Walking through a nanobody against a TACK-group RNA polymerase fragment, one change at a time

The target here is a DNA-directed RNA polymerase sequence from the TACK group of archaea, possibly just one domain of the full protein. The binder is a nanobody of 123 residues. Everything below, the structures as well as the binding effects, was computed, and nothing was measured at the bench. Numbering simply runs along each chain as shown, so it won't match the usual antibody schemes.

Target: MFEVELTLDFKDPAISKIVFESLSPEVANPPSRRVNTLIEHYPPKIFLYLSSYNPSLLRAALNSFLRLIMLLEEIFKSLKSEALS

Starting nanobody: QVQLVESGGGLVQAGGSLRLSCAASGRTSSILYMGWFRQAPGKERESVAAILLSSGRSHYADSVKGRFTISRDNSKNTVYLQMNSLKPEDTAVYYCAAVLPNEYRFSINGRYWGQGTQVTVSS

Predicted starting complex, target first:
């Protein structure tokens, strides 16, 4: 069993809340049933756990989650910047 | 199939301590993650503390870090929450939760939950 534990510190609980709420449907329906996924919100942090007997599936799932997290953070920061203007 | 039973809740004065227990029964050898959530009246259920049983790594909400400690008794499949320096804002129903691997969901809806135990902290 290959495992990955990630703790993501967003520094801002408003950011971590939006990211967590956006990701929860994706964790409930992971890209593959052979990849175990868990997400928890510990504001301003998010804990992400991934495991699989297949390291290639684990790597693909991890990359997919990281891309989505990066995209959501960019969108939120862009929206927050526009709201301030 | 896992059943979770919480105990140890009660009324305590601010600054006091309580120890919650969560006894797991059924298919306990497959449990990946156990933790504590709490819900105060009119508020959303929030994560308090949890332990990933494969690594033994613990996670805490910032509001309880340094005051609460999660631990496990492997011989009894019991998880404990030691709550010290209790404050009135810690008043809530505390729920134990467990997640099993490949049970098709690790989401909040895919967890096993206990019935909850009331913790009341008086000022």

In its modelled pose, the starting design sat mostly on target strands, with all three CDRs taking part. From CDR1, Leu32 lay against the target's Tyr49, while Tyr33 nestled against Leu38, Glu40 and Phe47 and hydrogen-bonded to Tyr42. From CDR2, Leu52 covered Glu5 and Tyr49, Ser54 and Ser55 hydrogen-bonded to Glu3 and Glu5, Arg57 formed a salt bridge with Glu5, and His59 sat against Tyr42 and Phe47. From CDR3, Asn102 made a backbone hydrogen bond to Asn36, and Arg111 formed a salt bridge with Glu40. Framework Ser47 also reached Glu40 and Tyr42, while framework Lys65 sat close to the target's Lys45, a like charge. Each variant below is compared with the running best, which at first is this design.

The first variant was Ser107Arg+Arg111Tyr, both in CDR3. With this pair in place, target binding was predicted to be diminished, so the start remained the running best. Ser107 had no lasting contact to lose, but Arg111 had its salt bridge with the target's Glu40. Tyrosine carries no positive charge to replace that, which may be part of the story. The variant's own pose was too uncertain to read new contacts from, and the two changes can't be separated here.

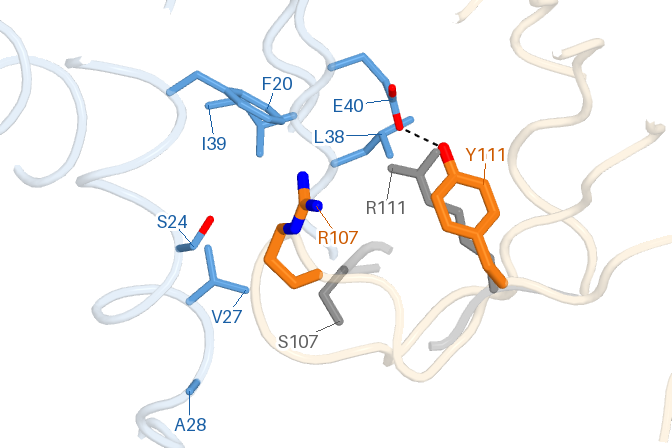
Close-up of Ser107Arg+Arg111Tyr, old side chains gray, new ones orange and target residues blue, including Leu38, Ile39 and Glu40. Throughout, dashed lines are the polar contacts of just the one model drawn; the description keeps to bonds found in a majority of the models.

Next was Leu52Met+Ser54Asp in CDR2, plus Phe106Tyr in CDR3. It was through these three changes that the binder was modified, and its computed affinity for the target held steady; they were not carried forward. Met52 kept touching Tyr49 but traded Glu5 for Phe47. Asp54 lost the hydrogen bond Ser54 had made to Glu3, plausibly because two acids repel. Ser55 also lost its bond to Glu5, and residue 106 touched nothing before or after. The contacts don't show what made up for the losses.

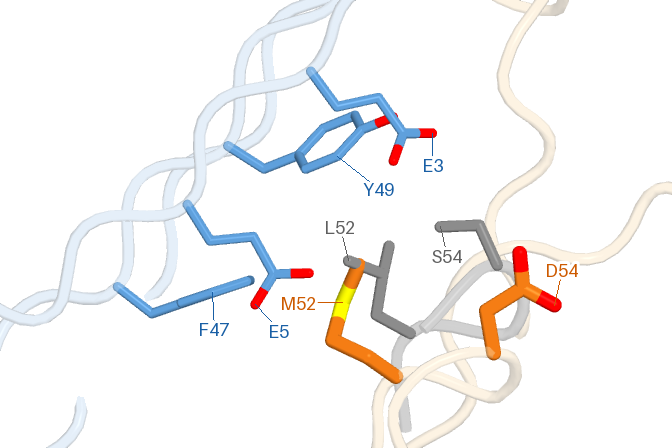
Close-up of Leu52Met and Ser54Asp with the target's Glu3, Glu5, Phe47 and Tyr49.

Then came a single CDR3 change, Tyr104Asn. This variant was expected to show stronger binding than the running best, and it became the new one. Tyr104 had only grazed the target's Ala28, and Asn104 made no lasting contact at all. Leu32 even let go of Tyr49. So the contacts don't explain the gain, and I'd treat it as an observation without a mechanism.

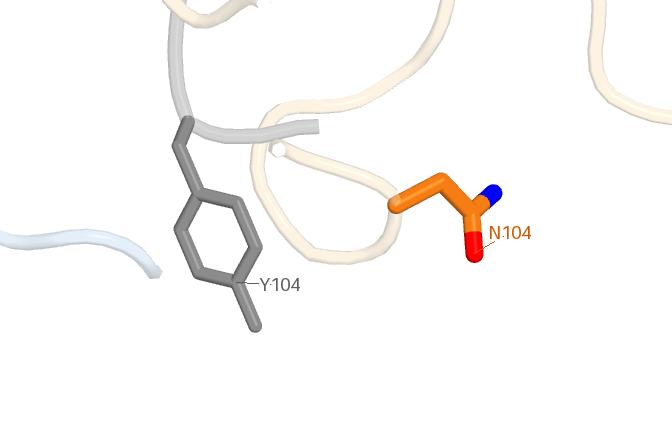
Close-up of Tyr104Asn, with the old binder laid onto the new pose and no target residue close enough to be drawn.

From that new running best, the next variant was Tyr33Phe in CDR1, Arg57His in CDR2 and Asn109Ala in CDR3. With all three, affinity for the target was predicted to decrease sharply, and the running best stayed put. Tyr33 had been lying against Leu38, Glu40 and Phe47 with a hydrogen bond to Tyr42, and Arg57 had its salt bridge with Glu5. Asn109 had no steady partner. Phenylalanine lacks the hydroxyl needed for a hydrogen bond, and histidine is a weaker positive charge than arginine, so both could have hurt. No reliable pose came out, and the blame can't be divided.

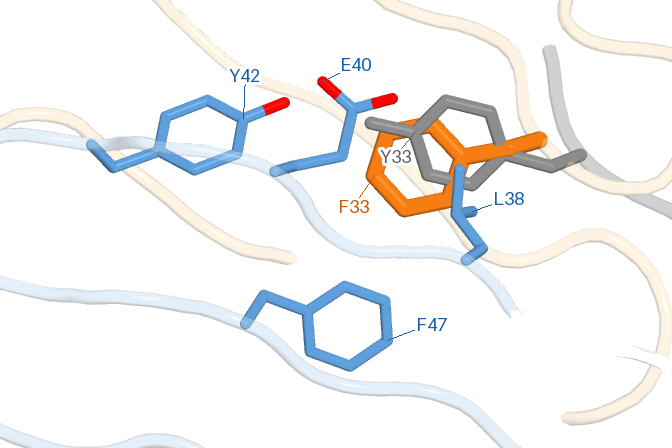
Close-up of Tyr33Phe with the target's Leu38, Glu40, Tyr42 and Phe47.

Arg111Tyr was then tried alone. Binding to the target was predicted to be severely diminished, and the change was dropped. In the running best, Arg111 held Glu40 through a salt bridge and also used its side chain to hydrogen-bond to the backbone of Ile39. The variant's placement was unreliable, but with nothing else altered, the loss belongs to this change. The likely reason is that neutral tyrosine can't answer the charge on Glu40.

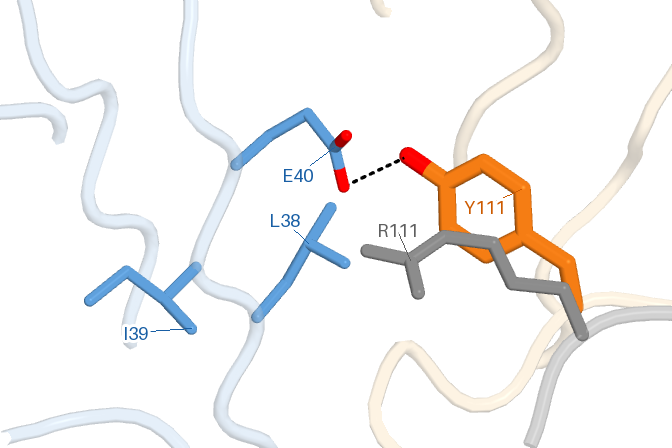
Close-up of Arg111Tyr with the target's Leu38, Ile39 and Glu40.

Pro101Leu+Asn102His came next, neighbours in CDR3. The binder was modified at both positions, and its modelled affinity for the target fell, leaving the running best unchanged. Pro101 only just met Asn36. Asn102 did more, with a side-chain hydrogen bond to the backbone of Val35 and a backbone one to Asn36. Histidine is bulkier than asparagine and may not fit the same spot, but the new pose was too unsure to check, and the two effects are tangled.

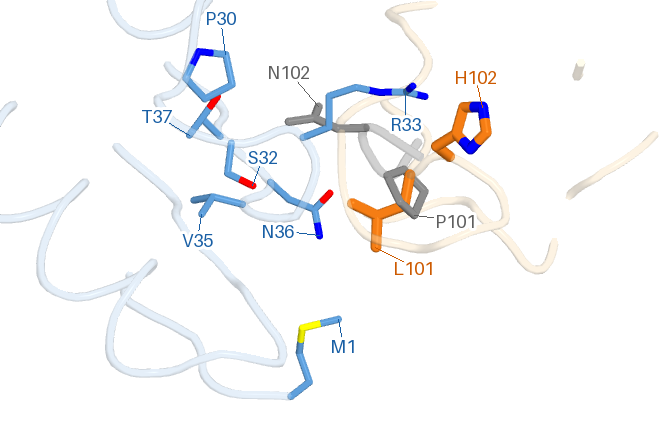
Close-up of Pro101Leu+Asn102His, laid onto the earlier design's pose, with target residues including Pro30, Val35, Asn36 and Thr37.

Asn109Trp+Arg111His followed, again in CDR3. This variant was predicted to bind far more weakly than the running best and went no further. Asn109 had no settled contact with the target, while Arg111 still held Glu40 and the Ile39 backbone. Histidine is shorter than arginine and often uncharged, which could weaken the hold on Glu40. Tryptophan's added bulk might matter too, and without a trustworthy pose nobody can say how much.

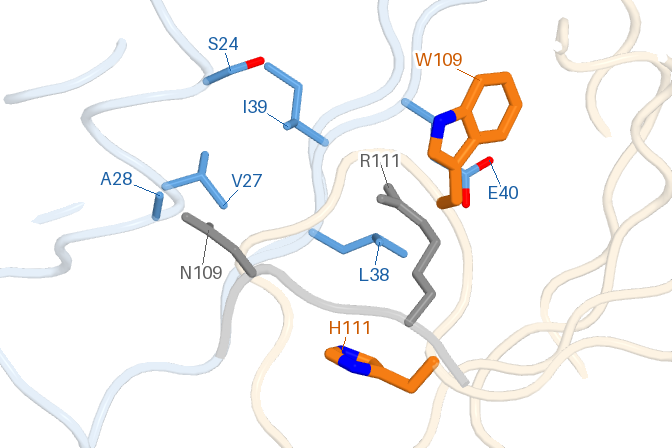
Close-up of Asn109Trp+Arg111His with target residues including Val27, Leu38, Ile39 and Glu40.

Asn102Gly was a single change. In this case affinity for the target was predicted to decrease, so Asn102 stayed. Here the contacts could be read: the backbone hydrogen bond to Asn36 survived, but the side-chain bond to the Val35 backbone was gone. Glycine has no side chain to make it, and that is the simplest explanation for the drop.

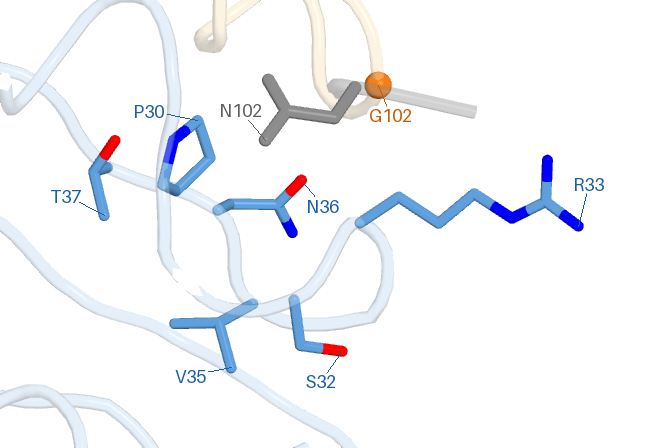
Close-up of Asn102Gly with target residues including Arg33, Val35, Asn36 and Thr37.

The next variant combined Tyr33Arg in CDR1, Leu52Met in CDR2 and Ser107Lys in CDR3. With these three, target binding was predicted to be enhanced, and all three were carried forward. Arg33 of the binder kept Phe47, Glu40 and the hydrogen bond to Tyr42, and added a salt bridge with Glu40, while letting go of Leu38. Met52 swapped Glu5 for Phe47 and kept Tyr49. Lys107 touched nothing. Leu32 regained Tyr49 and His59 gained a hydrogen bond to Thr7, though Phe37 and Ser47 lost Glu40 and Ser54 lost Glu3. The new opposite-charge pair is a reasonable guess at the cause, but the changes weren't separated.

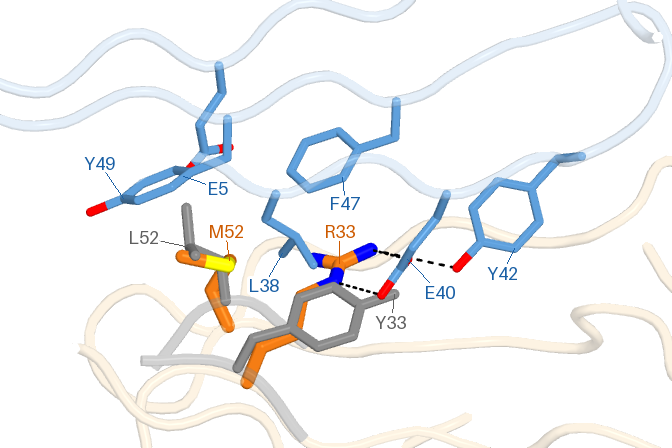
Close-up of Tyr33Arg and Leu52Met with the target's Glu5, Leu38, Glu40, Tyr42, Phe47 and Tyr49.

On top of that, Met52Tyr+His59Trp altered two CDR2 positions. The binder was modified through this pair, and its computed affinity for the target fell a long way, so neither was kept. Met52 had been lying against Phe47 and Tyr49, and His59 against Tyr42 and Phe47 with its hydrogen bond to Thr7. Both replacements are larger and may have crowded a surface that was already filled. The pose was too doubtful to confirm that or to tell the two apart.

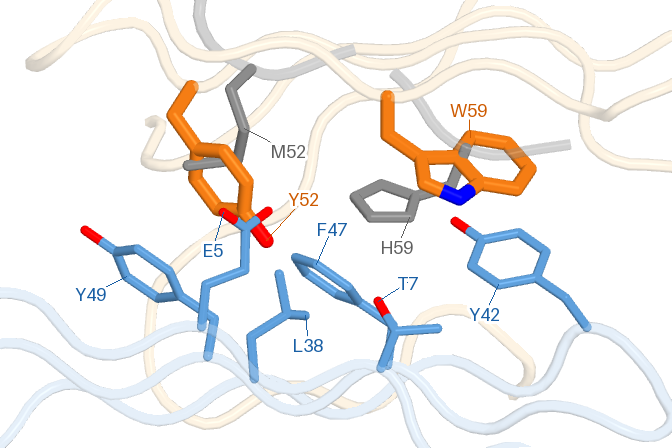
Close-up of Met52Tyr+His59Trp with the target's Glu5, Thr7, Leu38, Tyr42, Phe47 and Tyr49.

Val99Tyr, at the start of CDR3, was tried alone. The variant was predicted to bind on par with the running best, and it wasn't adopted. Val99 had rested against Leu38. Tyr99 kept that, added Tyr49, and made a side-chain hydrogen bond to the backbone of Thr37, while Met52 picked up Glu5. The whole pose shifted, though, and whatever that cost may have cancelled the new contacts.

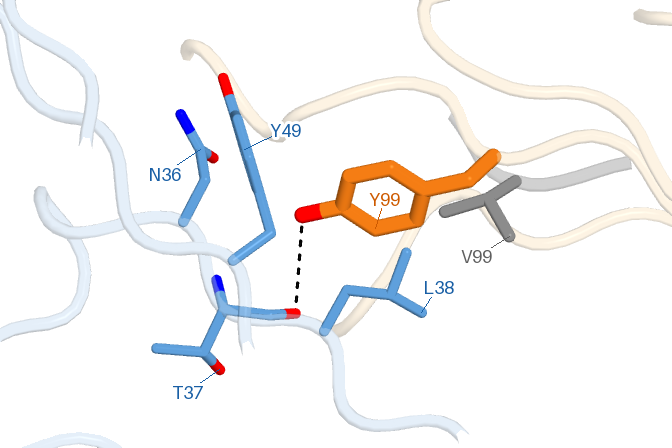
Close-up of Val99Tyr with the target's Asn36, Thr37, Leu38 and Tyr49.

His59Phe in CDR2 was then paired with Arg111Ile in CDR3. With both in place, affinity for the target was predicted to drop heavily, and the running best was retained. His59 had its hydrogen bond to Thr7 and its contacts with Tyr42 and Phe47; Arg111 had Glu40 and the Ile39 backbone. Neither greasy replacement can form a side-chain hydrogen bond, and isoleucine can't pair with an acid. The new pose wasn't dependable, so the shares remain unknown.

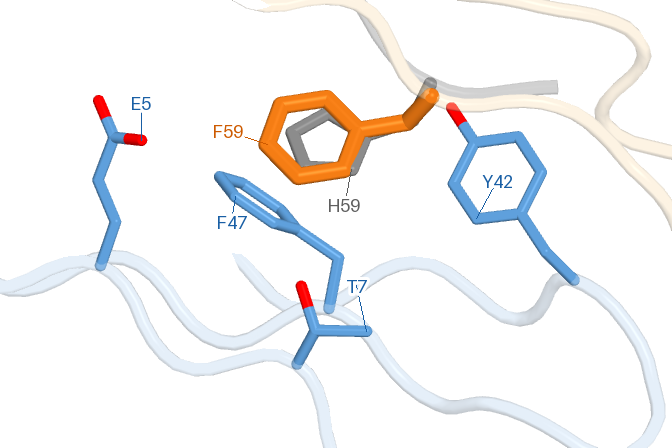
Close-up of His59Phe with the target's Glu5, Thr7, Tyr42 and Phe47.

Asn102Tyr+Phe106Tyr went into CDR3 next. Binding to the target was predicted to be enhanced, and this pair became part of the running best. Asn102 had by then lost its lasting contacts. Tyr102 spread over the target's Arg33, Arg34, Val35 and Asn36, with a backbone hydrogen bond to Asn36. Tyr106 still touched nothing. Asn104, the earlier change, now used its side chain to hydrogen-bond to the backbones of Val27 and Thr37 and to the Thr37 side chain. The broad aromatic face of Tyr102 probably helped, though a contribution from position 106 can't be excluded.

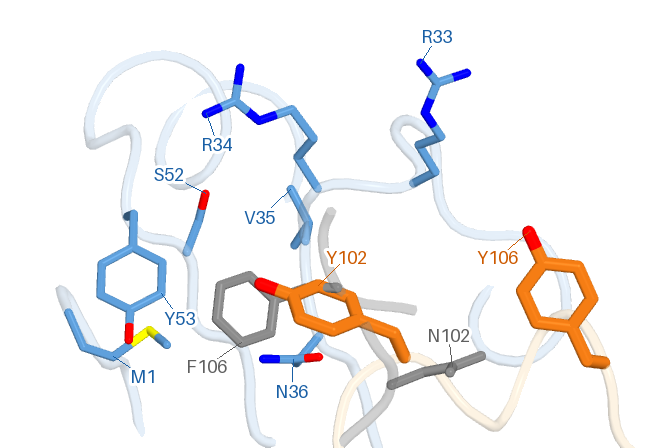
Close-up of Asn102Tyr+Phe106Tyr with target residues including Arg33, Arg34, Val35 and Asn36.

Val99Thr+Tyr102Ser came after that. The binder was modified at both CDR3 positions, and its predicted affinity for the target fell dramatically, so both were dropped. Thr99 stayed against Leu38, but Ser102 lost every contact Tyr102 had made. Asn104 lost its three hydrogen bonds as well, and a new one from Asn109 to the Thr37 backbone didn't compensate. Serine is probably too small to cover this patch, though the pairing leaves some doubt.

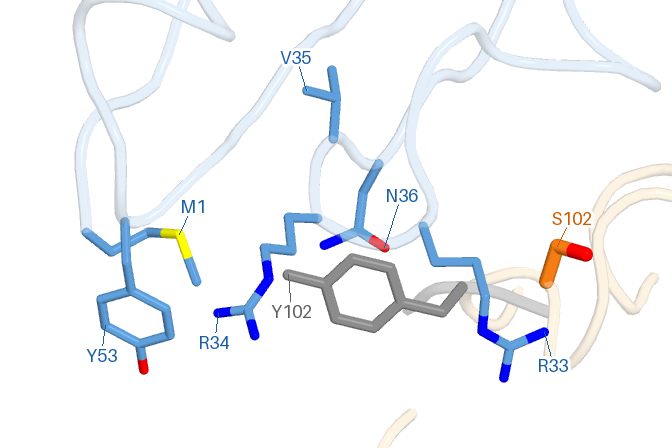
Close-up of Tyr102Ser with target residues including Arg33, Arg34, Val35 and Asn36.

The next variant was Arg57Ser in CDR2 with Val99Ala+Pro101Arg in CDR3. It was predicted to bind more weakly than the running best and was set aside. Ser57 lost Glu5 entirely, as expected for a short, neutral side chain. Ala99 still met Leu38, and Arg101 gained a backbone hydrogen bond to Asn36. Around them, Tyr102 lost its own backbone bond to Asn36 while touching Met1 and Tyr53, Asn104 let go of the Val27 backbone, the binder's Arg33 left Leu38, and Arg111 moved onto it. No single change can be blamed.

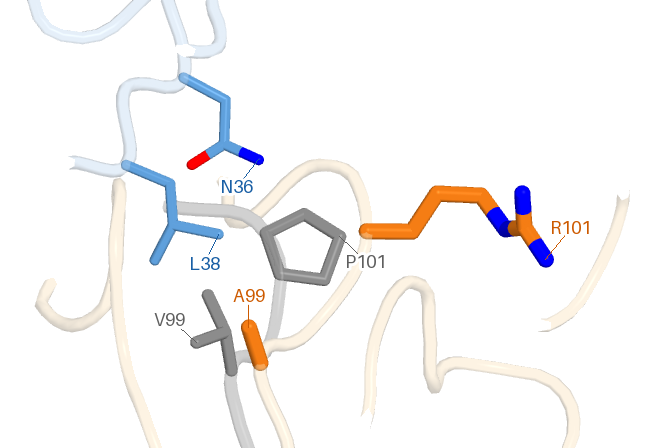
Close-up of Val99Ala+Pro101Arg with the target's Asn36 and Leu38.

Arg57Phe then tested that CDR2 position alone. With it, affinity for the target was predicted to decrease greatly, and Arg57 stayed. The salt bridge with Glu5 disappeared, and Phe57 made only slight contact with Glu5 and Thr7. Asn104 lost its bond to the Thr37 side chain, and Arg111 no longer pressed against Glu40. An aromatic ring can't replace a positive charge facing an acid, which likely explains much of the loss.

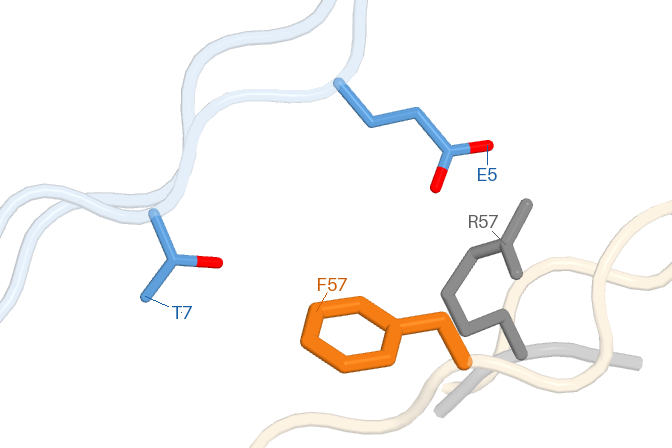
Close-up of Arg57Phe with the target's Glu5 and Thr7.

Tyr102Asn+Arg111Phe followed in CDR3. Target binding was predicted to be strongly diminished, and the running best held. Asn102 found a side-chain hydrogen bond to the Thr37 backbone but lost the wide contact of Tyr102. Phe111 touched nothing steadily, so Glu40 and the Ile39 backbone lost their partner. Asn104 let go of the Val27 backbone, and the pose shifted. The missing charge at 111 is a likely factor, but the losses at 102 came along with it.

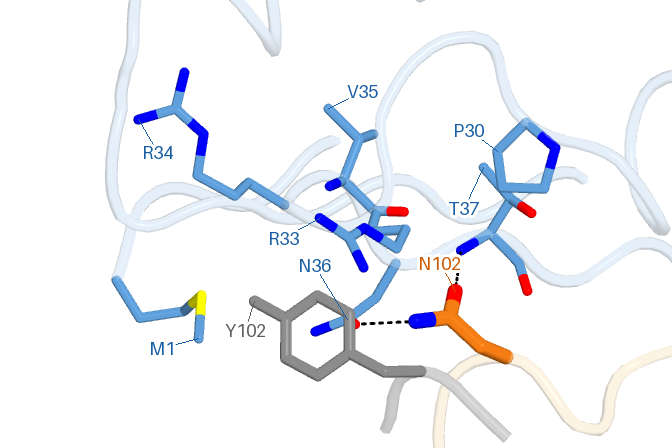
Close-up of Tyr102Asn with target residues including Arg33, Arg34, Val35, Asn36 and Thr37.

Pro101Leu now appeared alone. The binder was modified only here, and its modelled affinity for the target fell severely, so proline was kept. Oddly, Leu101 touched Asn36 more firmly than Pro101 had. But the pose shifted, Tyr102 lost the target's Arg34 and Val35, and the binder's Arg33 lost Leu38. Proline is more rigid than leucine, so it may help hold the loop in shape.

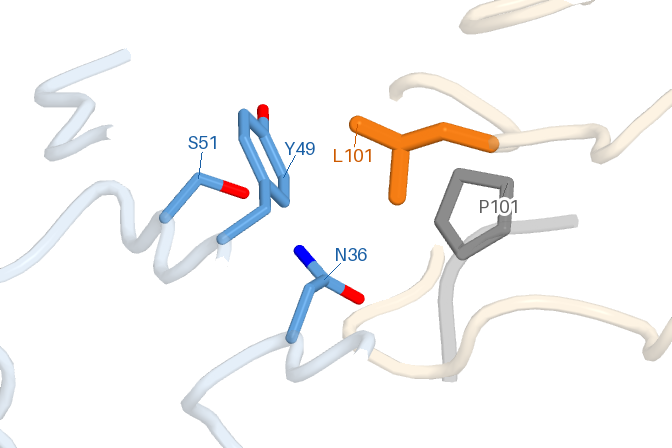
Close-up of Pro101Leu with the target's Asn36, Tyr49 and Ser51.

The last variant was Tyr102Asp+Arg111Thr, in CDR3. It was predicted to bind much more weakly than the running best, and neither change was kept. Asp102 and Thr111 both ended up without lasting contacts. The pose shifted, bringing Tyr106 onto the target's Arg33 and Ile108 onto Asn36 and Tyr49, but the binder's Arg33 left Leu38 and Asn104 lost the Val27 and Thr37 backbones. Threonine has no charge for Glu40, which probably contributed, alongside the lost tyrosine.

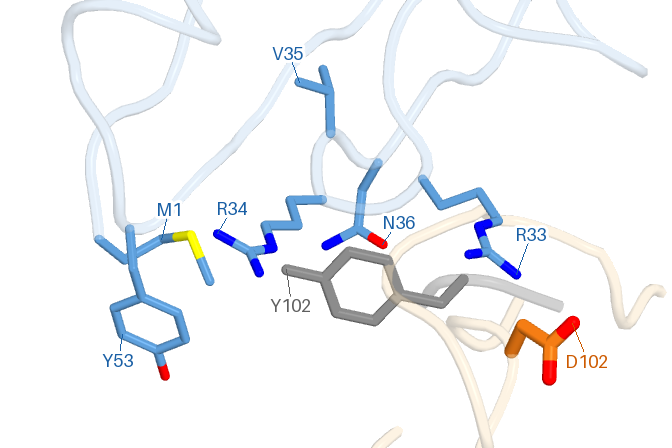
Close-up of Tyr102Asp with target residues including Arg33, Arg34, Val35 and Asn36.

So the overall best is the design that took in Tyr104Asn, then Tyr33Arg+Leu52Met+Ser107Lys, then Asn102Tyr+Phe106Tyr. It was predicted to bind far better than the start, with moderate confidence in its modelled interface.

Final nanobody: QVQLVESGGGLVQAGGSLRLSCAASGRTSSILRMGWFRQAPGKERESVAAIMLSSGRSHYADSVKGRFTISRDNSKNTVYLQMNSLKPEDTAVYYCAAVLPYENRYKINGRYWGQGTQVTVSS

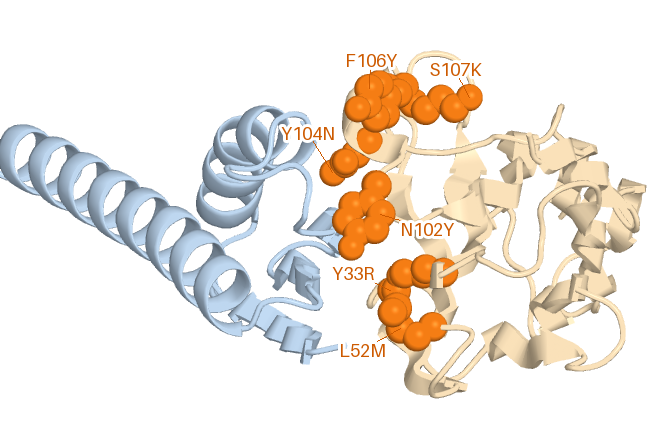
The whole final complex, target pale blue and binder pale orange, with the side chains that differ from the start as orange spheres.

What does this target want from a binder, going by the predictions? First, positive charge opposite its acids. Arg111 facing Glu40 has the firmest support: tyrosine there was costly on its own, and every variant with histidine, isoleucine, phenylalanine or threonine also lost, though each carried a second change. Arg57 facing Glu5 is similar, since phenylalanine alone was costly and the variants with serine or histidine lost too. Arg33 adds a second positive partner for Glu40, though its gain came in a group.

Second, a broad aromatic at 102, over the target's stretch from Arg33 to Asn36. Tyrosine arrived with a change at 106, and its replacements by serine, asparagine and aspartate came with others, so that lesson is strong but not clean. Asn104 beside it is favored by its own test, even though its hydrogen bonds appeared only later.

Third, moderate, well-fitted side chains along the strand surface. Met52 suits Phe47 and Tyr49, and His59 suits Thr7, Tyr42 and Phe47; larger or greasier swaps there lost, always in pairs. At 99, valine against Leu38 is enough, and tyrosine gave no predicted benefit. Keep Pro101, because leucine alone was costly despite touching the target more. The predictions favor avoiding neutral side chains opposite Glu5 and Glu40, small or acidic ones at 102, and any change judged only by the contacts it adds, without checking whether the rest of the pose stays put.